# A minibinder on the surface of leucyl/phenylalanyl-tRNA--protein transferase

The surface covered on this transferase from *Salinibacter ruber* ran from an N-terminal helix, across an exposed strand, to a patch of aromatic and polar side chains. An 83-residue helical minibinder was modelled against it. All structures and binding outcomes here were predicted, with no affinity measurements behind them.

Target sequence: MPDDLTPDLLIRAYANGVFPMGDDDTGIVRWHAPDPRAYLPLDAFHIPHNLRRRVRRREFSVTADRAFASVIEACADRARTWITPRIIRVYTELHERGYAHSVECWQEGDLAGGLYGVGLKGAFFGESMFYRVSNASKVALVHLVRQLRAGGFTLLDTQYSTEHLERFGVTTVPRPAFEQKLIRALDVSPDWWPLADAEAADLDTPVSEFSAAAPTLRGNESPPNG

Starting binder: MNKFEAAKKNGDFDVSAEDLKERLKKALKLFESGKSEDIKKAKILVELILHFLHNVDDPEAREKIKKAAEELLEKVEKALKKQ

Structure prediction before any mutation:
């Protein structure tokens, strides 16, 4: 059926700047391509002073790709949500294929917050985040940006601008301009690695020190050449 | 405000019948270029259009776009077999 939601369909849709959301009124999947489109400039990411202090205190342990199912399920755990069971299933399949990723924040062994998204070549499409402890999703975002920069990604898509994201430097552009950024990002072959290959919790080091890091383990987590 | 609320507030961001017609025009231009790479891109785009038809609630508009996309897909597939 042409209406089956599959990993291959999602990869092709993302490569064309289109993403799905479940409709909470009808239960059907609808396709979105907002104009203007929001993204977070990786070179202009701003870490508010209070958040930097919390990262330095190591309030959370941070991991990547450890608990993808728990993260996406927590993001869906709302009275009204676009993250339907069908969305969870297909994005979990994307994760198993190395396209979808999660960042987890842990406190005292409990999942305190996190985020998930889709990596495709040099683009990362940030999908959703949640927190159970104040600031956990924001700490996860800081670590995501660190991982993306270290891996050589060039585009962090956020689809929409929201008030809480504006503080981190999220901006909007007309959809055609976003599509040009996406085309360029799809011509870059970055490496996504779990935070285990780098000291995951240390954000006291200036971001410029990650520009020289060379990945030592490549493979299944890299998006395929599109 | 979350992503769901942002999408509803901006209303015009759904892939609409008009957006699909524009995407179909793009696919046709890619096919007409004659370049193998562009014809492959046209195939992908037409297949996506067929999946995105679920967004079109009006059955008459949906069927019109579907028929045009299927006609182009047939031409694209014939061209790719000749390569």
């Amino acid at each position: 059926m042409p209406d089956d939601l599959t990993p291959d369909l999602l990869i092709r849709a993302y490569a064309n700047g289109v993403f799905p959301m479940g409709d909470d009124d009808t239960g059907i999947v609808r396709w979105h391509a907002p104009d203007p489109r929001a993204y977070l400039p990786l070179d202009a990411f701003h870490i508010p002073h209070n958040l930097r202090r919390r990262v330095r205190r190591r309030e959370f342990s941070v991991t990547a790709d450890r608990a993808f199912a728990s993260v996406i399920e927590a993001c869906a755990d709302r009275a009204r949500t676009w993250i339907t069971p069908r969305i969870i299933r297909v994005y979990t399949e994307l994760h198993e294929r190395g396209y979808a990723h999660s960042v987890e924040c842990w406190q005292e062994g409990d999942l305190a917050g996190g985020l998930y998204g889709v990596g495709l070549k040099g683009a990362f499409f940030g999908e959703s985040m949640f927190y159970r402890v104040s600031n956990a999703s924001k700490v996860a975002l800081v670590h995501l940006v660190r991982q993306l920069r270290a891996g050589g990604f060039t585009l962090l898509d956020t689809q929409y601008s929201t008030e809480h994201l504006e503080r981190f430097g999220v901006t909007t552009v007309p959809r055609p301009a976003f599509e040009q950024k996406l085309i360029r990002a799809l011509d870059v072959s970055p490496d996504w690695w779990p935070l285990a290959d780098a000291e995951a919790a240390d954000l006291d080091t200036p971001v410029s020190e990650f520009s020289a890091a060379a990945p030592t383990l490549r493979g299944n987590e890299s998006p395929p050449n599109g | 405000m979350n992503k769901f609320e942002a999408a509803k507030k901006n209303g015009d961001f759904d892939v609409s019948a008009e957006d699909l017609k524009e995407r179909l025009k793009k696919a046709l231009k890619l096919f007409e270029s004659g370049k193998s790479e562009d014809i492959k891109k046209a195939k992908i785009l037409v297949e996506l259009i067929l999946h995105f038809l679920h967004n079109v609630d009006d059955p008459e508009a949906r069927e019109k776009i579907k028929k045009a996309a299927e006609e182009l897909l047939e031409k694209v597939e014939k061209a790719l077999k000749k390569q």

Each variant was made from the baseline, the best design up to that point, and compared with it.

## The binder's N-terminus and its aromatic contacts

The first variant was M1H+N2W+F13W. Binder M1 and N2 had only grazed the target, while loop residue F13 lay against target P34, D35 and Y160 and shared a backbone hydrogen bond with A33. Predicted binding was about unchanged, and the baseline stayed. H1 hydrogen-bonded to target R78, W2 lay against M129 and Y160, and W13 reached F19 and M21. Binder K3 lost its hydrogen bond to target Q159, so gains and losses may have cancelled.

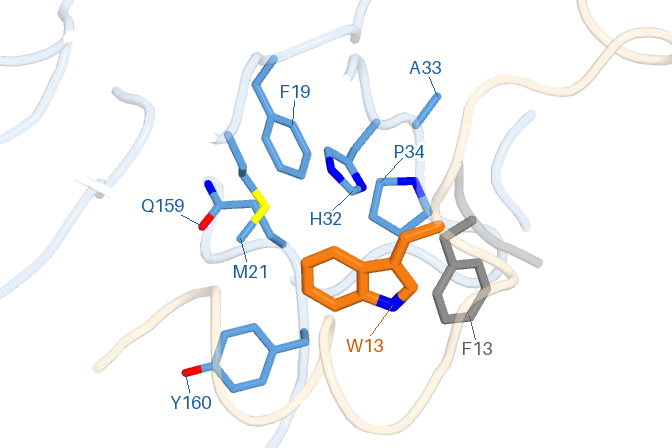
F13W is shown with the old side chain gray, the new one orange, and target residues including F19, M21 and Y160 blue. In every panel, a dashed line is a polar contact in that particular model; the text follows the consensus of the predictions, so the two can differ.

In N2D+F13S+F52R, changes at positions 2 and 13 were joined by one in helix 3, where F52 had rested on target A13, V18 and W31. This was a far poorer predicted binder. It could not be placed reliably on the target, leaving no contacts to interpret. A charge on that hydrophobic patch was a plausible cost, but F52R was not tested alone.

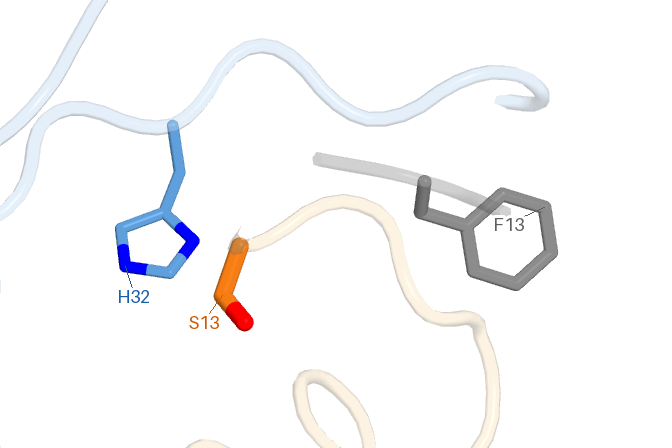
F13S appears with target H32, the old binder overlaid on the new pose.

K3Y+A6M+F52V altered F52 along with helix 1. There, A6 had touched target Y160, and K3 had lain among M21, W82 and Y160, salt-bridging E127 and hydrogen-bonding to Q159. The result was probably a poorer predicted binder. In a shifted pose, Y3 moved to target T162 and H164, M6 found no lasting partner, and V52 kept only W31. Disruption at either site could have contributed.

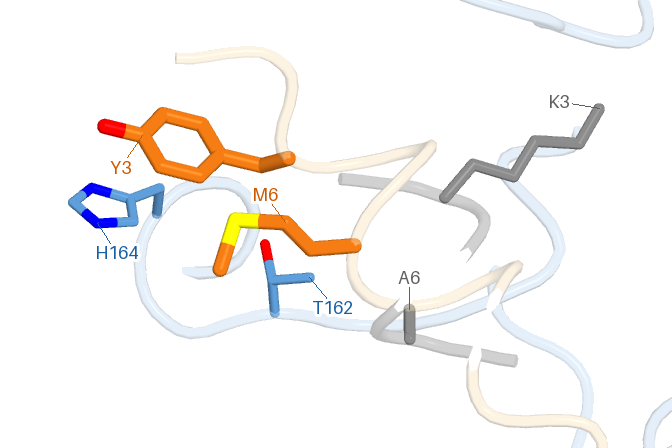
K3Y and A6M appear with target T162 and H164, the old binder overlaid on the new pose.

## Around the target's exposed strand and N-terminal helix

F13Y added a hydroxyl to the ring beside target P34, D35 and Y160. It made neither a better nor a poorer predicted binder. Tyrosine kept those neighbors and the backbone bond to A33, suggesting that its hydroxyl added little.

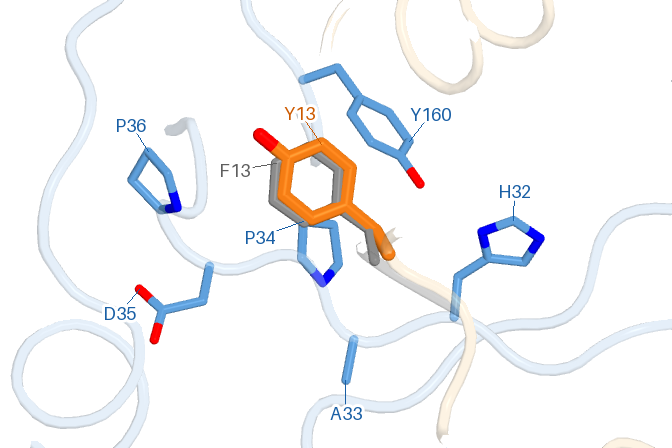
F13Y is shown with target H32 through P36 and Y160.

H51Y replaced the helix 3 histidine that leaned on target L9. The prediction stayed about level. Y51 touched target P2 as well as L9, but binder F13 lost its contacts with A33, P34 and Y160, perhaps offsetting any benefit.

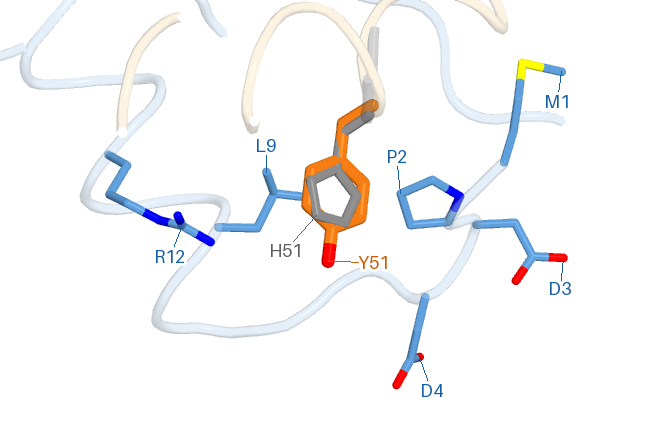
H51Y is shown with target residues including P2, L9 and R12.

F13S, now on its own, removed the ring from beside target P34, D35 and Y160. The variant was a better predicted binder and became the baseline. The pose shifted, and serine hydrogen-bonded to target H32 and Y160 while keeping the backbone bond to A33. A small polar residue apparently suited this site better than any aromatic tried. The earlier loss with N2D+F13S+F52R therefore pointed to its other changes, or to the combination.

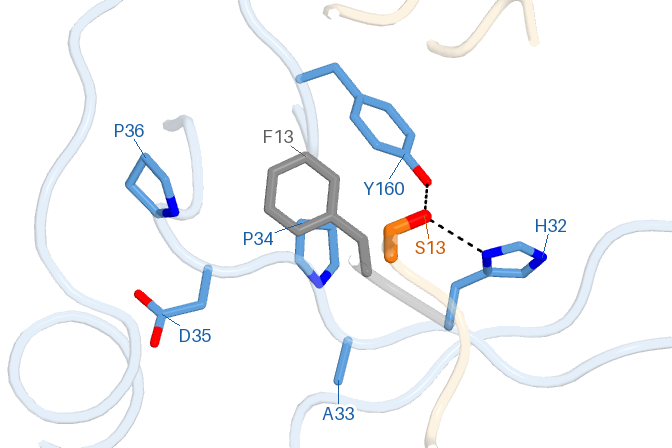
F13S is shown with target H32 through P36 and Y160.

## The binder's N-terminal tip and helix 3

M1D put an acid in place of a methionine that only brushed target W82. Predicted binding hardly moved, and the change was not kept. D1 formed a salt bridge with target R78 as binder E5 lost its own, so one ion pair seems merely to have replaced another.

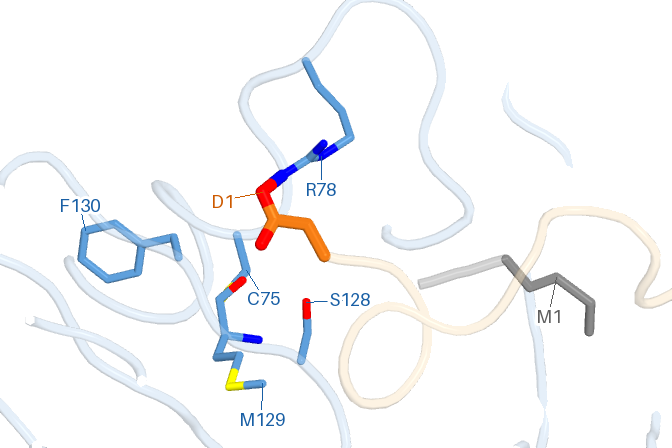
M1D appears with target residues including R78 and S128, the old binder overlaid on the new pose.

F52L exchanged the ring over target A13, V18 and W31 for a branched aliphatic group. This gave a comparable predicted binder, and F52 stayed. Although the pose shifted and the A13 contact went, leucine still covered V18 and W31, suggesting that hydrophobic bulk could serve without aromaticity.

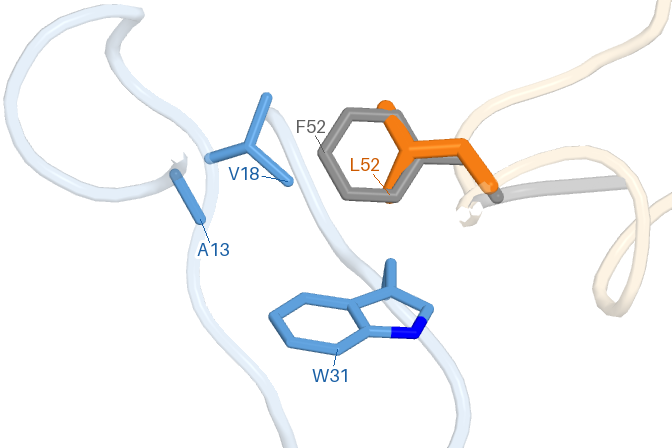
F52L is shown with target A13, V18 and W31.

N55S shortened a helix 3 residue that nestled against target R30 and W31, hydrogen-bonding to R30 through its own backbone and to the W31 backbone through its side chain. A poorer predicted binder resulted. Serine preserved these bonds but no longer lay against R30, and binder I44 and L48 lost touch with target R12 and A13, respectively. Asparagine's fit probably mattered beyond its hydrogen bonding.

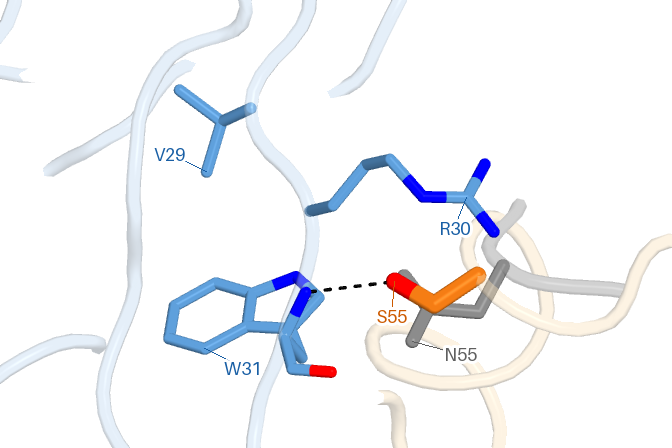
N55S is shown with target V29, R30 and W31.

## The binder's connecting loop and the rim of the interface

D12N+D19Y+H51R changed three separate places. Loop residue D12 had no consistent partner, D19 in helix 2 formed a salt bridge with target R175, and H51 touched L9. The variant was a slightly better predicted binder, and all three changes were carried forward. In a shifted pose, N12 paired its backbone with target D35, Y19 lay against V18, A33 and R175, and R51 hydrogen-bonded to the D4 backbone. Longer backbone pairing or the tyrosine's broad face might have helped, but this variant could not apportion the gain.

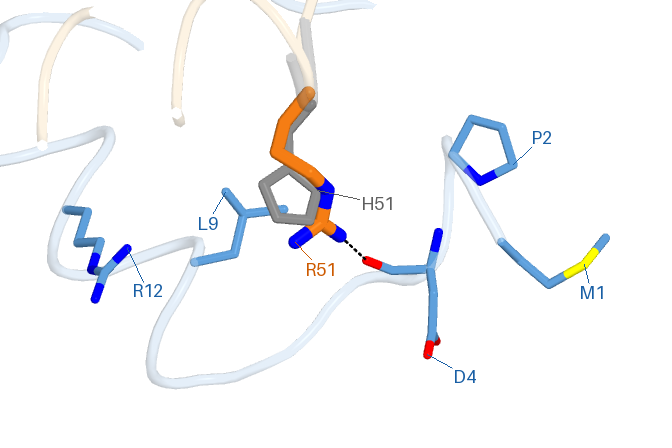
H51R is shown with target residues including D4, L9 and R12.

L45N made a helix 3 position polar where leucine had just skimmed target N16. Slightly better as a predicted binder, it became the baseline. N45 was equally marginal, so its own contacts did not explain the gain. The effect may have been indirect, since binder N10 and R23 acquired hydrogen bonds to the backbones of target P36 and N16, respectively.

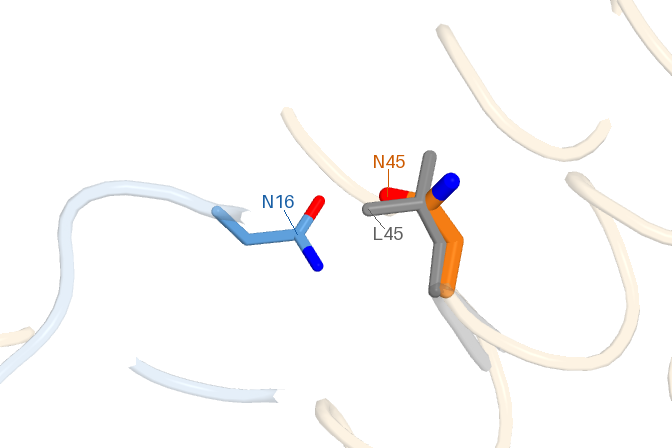
L45N is shown with target N16.

Next came S13I+Y19D+A61L. S13 had hydrogen-bonded to target H32 and Y160, Y19 had rested on A33 and R175, and A61 in helix 4 had no regular contact. The combination was a far poorer predicted binder. I13 kept the backbone bond to A33 but lost serine's side-chain bonds, D19 regained the R175 salt bridge, and L61 remained unengaged. Losing the serine hydroxyl was a plausible cause, although the other changes could have shared in it.

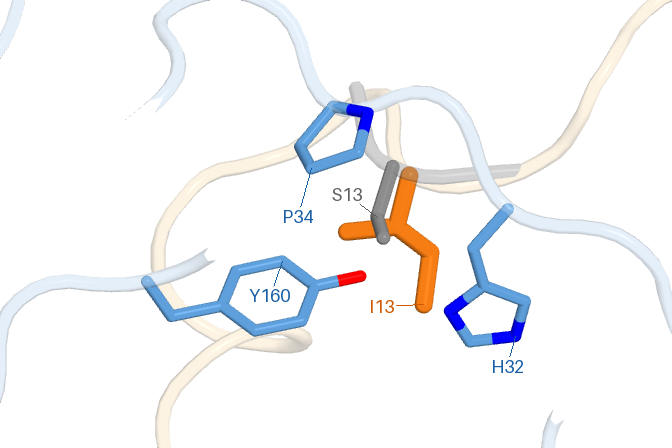
S13I is shown with target H32, P34 and Y160.

R51H restored histidine where arginine had touched target L9 and bonded to the D4 backbone. The two designs were similar predicted binders, and R51 was retained. Histidine contacted target D3 and L9 without that bond. This suggested that the slight gain from D12N+D19Y+H51R owed more to position 12, position 19 or both.

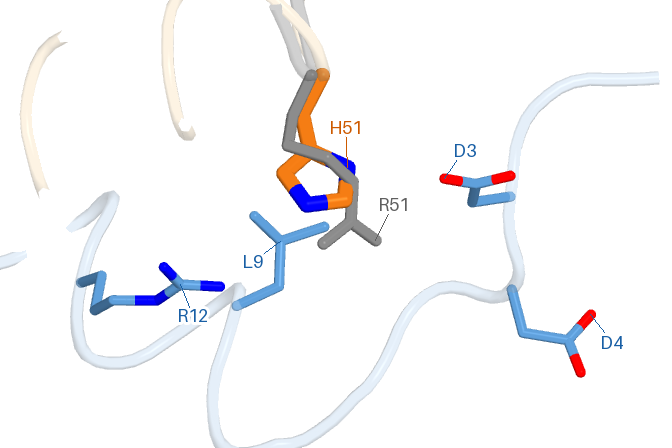
R51H is shown with target D3, D4, L9 and R12.

## Beside target W31 and W82

N55P put proline in place of the asparagine that lay against target R30 and W31 and hydrogen-bonded to each. It produced a far poorer predicted binder. P55 still touched W31, but the hydrogen bonds vanished, and distant binder K3 lost contact with target M21 and W82. Proline cannot donate a hydrogen bond and may also have distorted the end of helix 3.

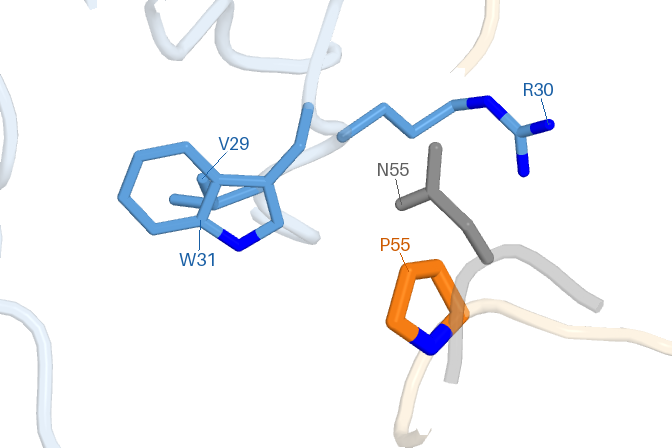
N55P is shown with target V29, R30 and W31.

K3G removed the side chain that ran past target M21, W82 and Y160 to reach E127 and Q159. This variant was a poorer predicted binder. The pose shifted, glycine made only glancing contacts, and binder F4 came away from target M21 and T81. Lysine probably supplied both a nonpolar stem and a well-placed charge, though glycine could also have loosened helix 1.

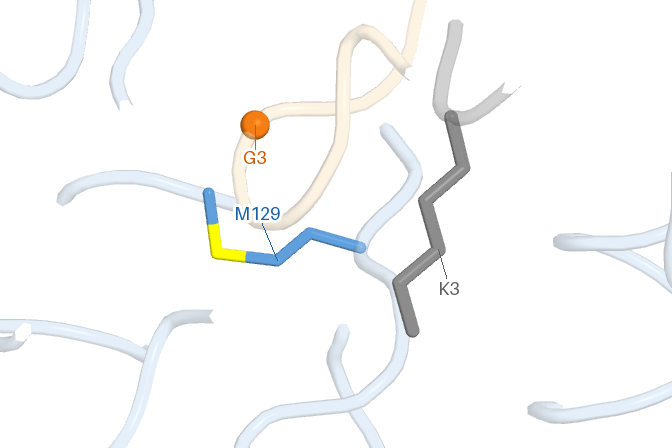
K3G appears with target M129, the old binder overlaid on the new pose.

## The interface as a whole

The best design carried D12N+F13S+D19Y+L45N+H51R. It was a far better predicted binder than the starting design, and its interface was modelled with confidence.

Final binder: MNKFEAAKKNGNSDVSAEYLKERLKKALKLFESGKSEDIKKAKINVELILRFLHNVDDPEAREKIKKAAEELLEKVEKALKKQ

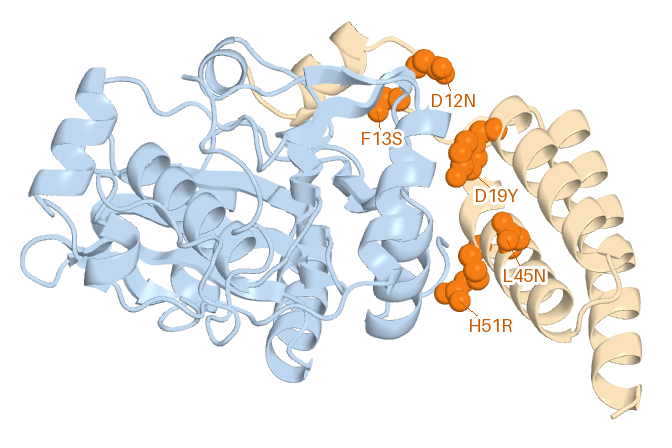
The final complex is shown with the target pale blue, the binder pale orange, and side chains that differ from the start as orange spheres.

The predictions favored a binder anchored in three regions. In helix 1, lysine at position 3 reached target E127 and Q159, with F4 alongside on M21 and W82. In the loop, backbone bonds from positions 12, 13 and 15 followed target D35, A33 and W31, and a small hydroxyl side chain at 13 engaged H32 and Y160. In helix 3, phenylalanine or leucine at 52 covered target V18 and W31, while asparagine at 55 fitted against R30 and W31. Asparagine at binder position 45 helped slightly, whereas N12 and Y19 were supported only in combination.

The predictions argued against glycine at binder position 3 and against serine or, especially, proline at 55. Tyrosine at 3, isoleucine at 13, and arginine or valine at 52 were suspect, although each was tried only with other changes. Extra contacts from positions 1, 2 and 51 brought no clear predicted benefit, so the modelled surface seemed to reward well-matched side chains more than added bulk.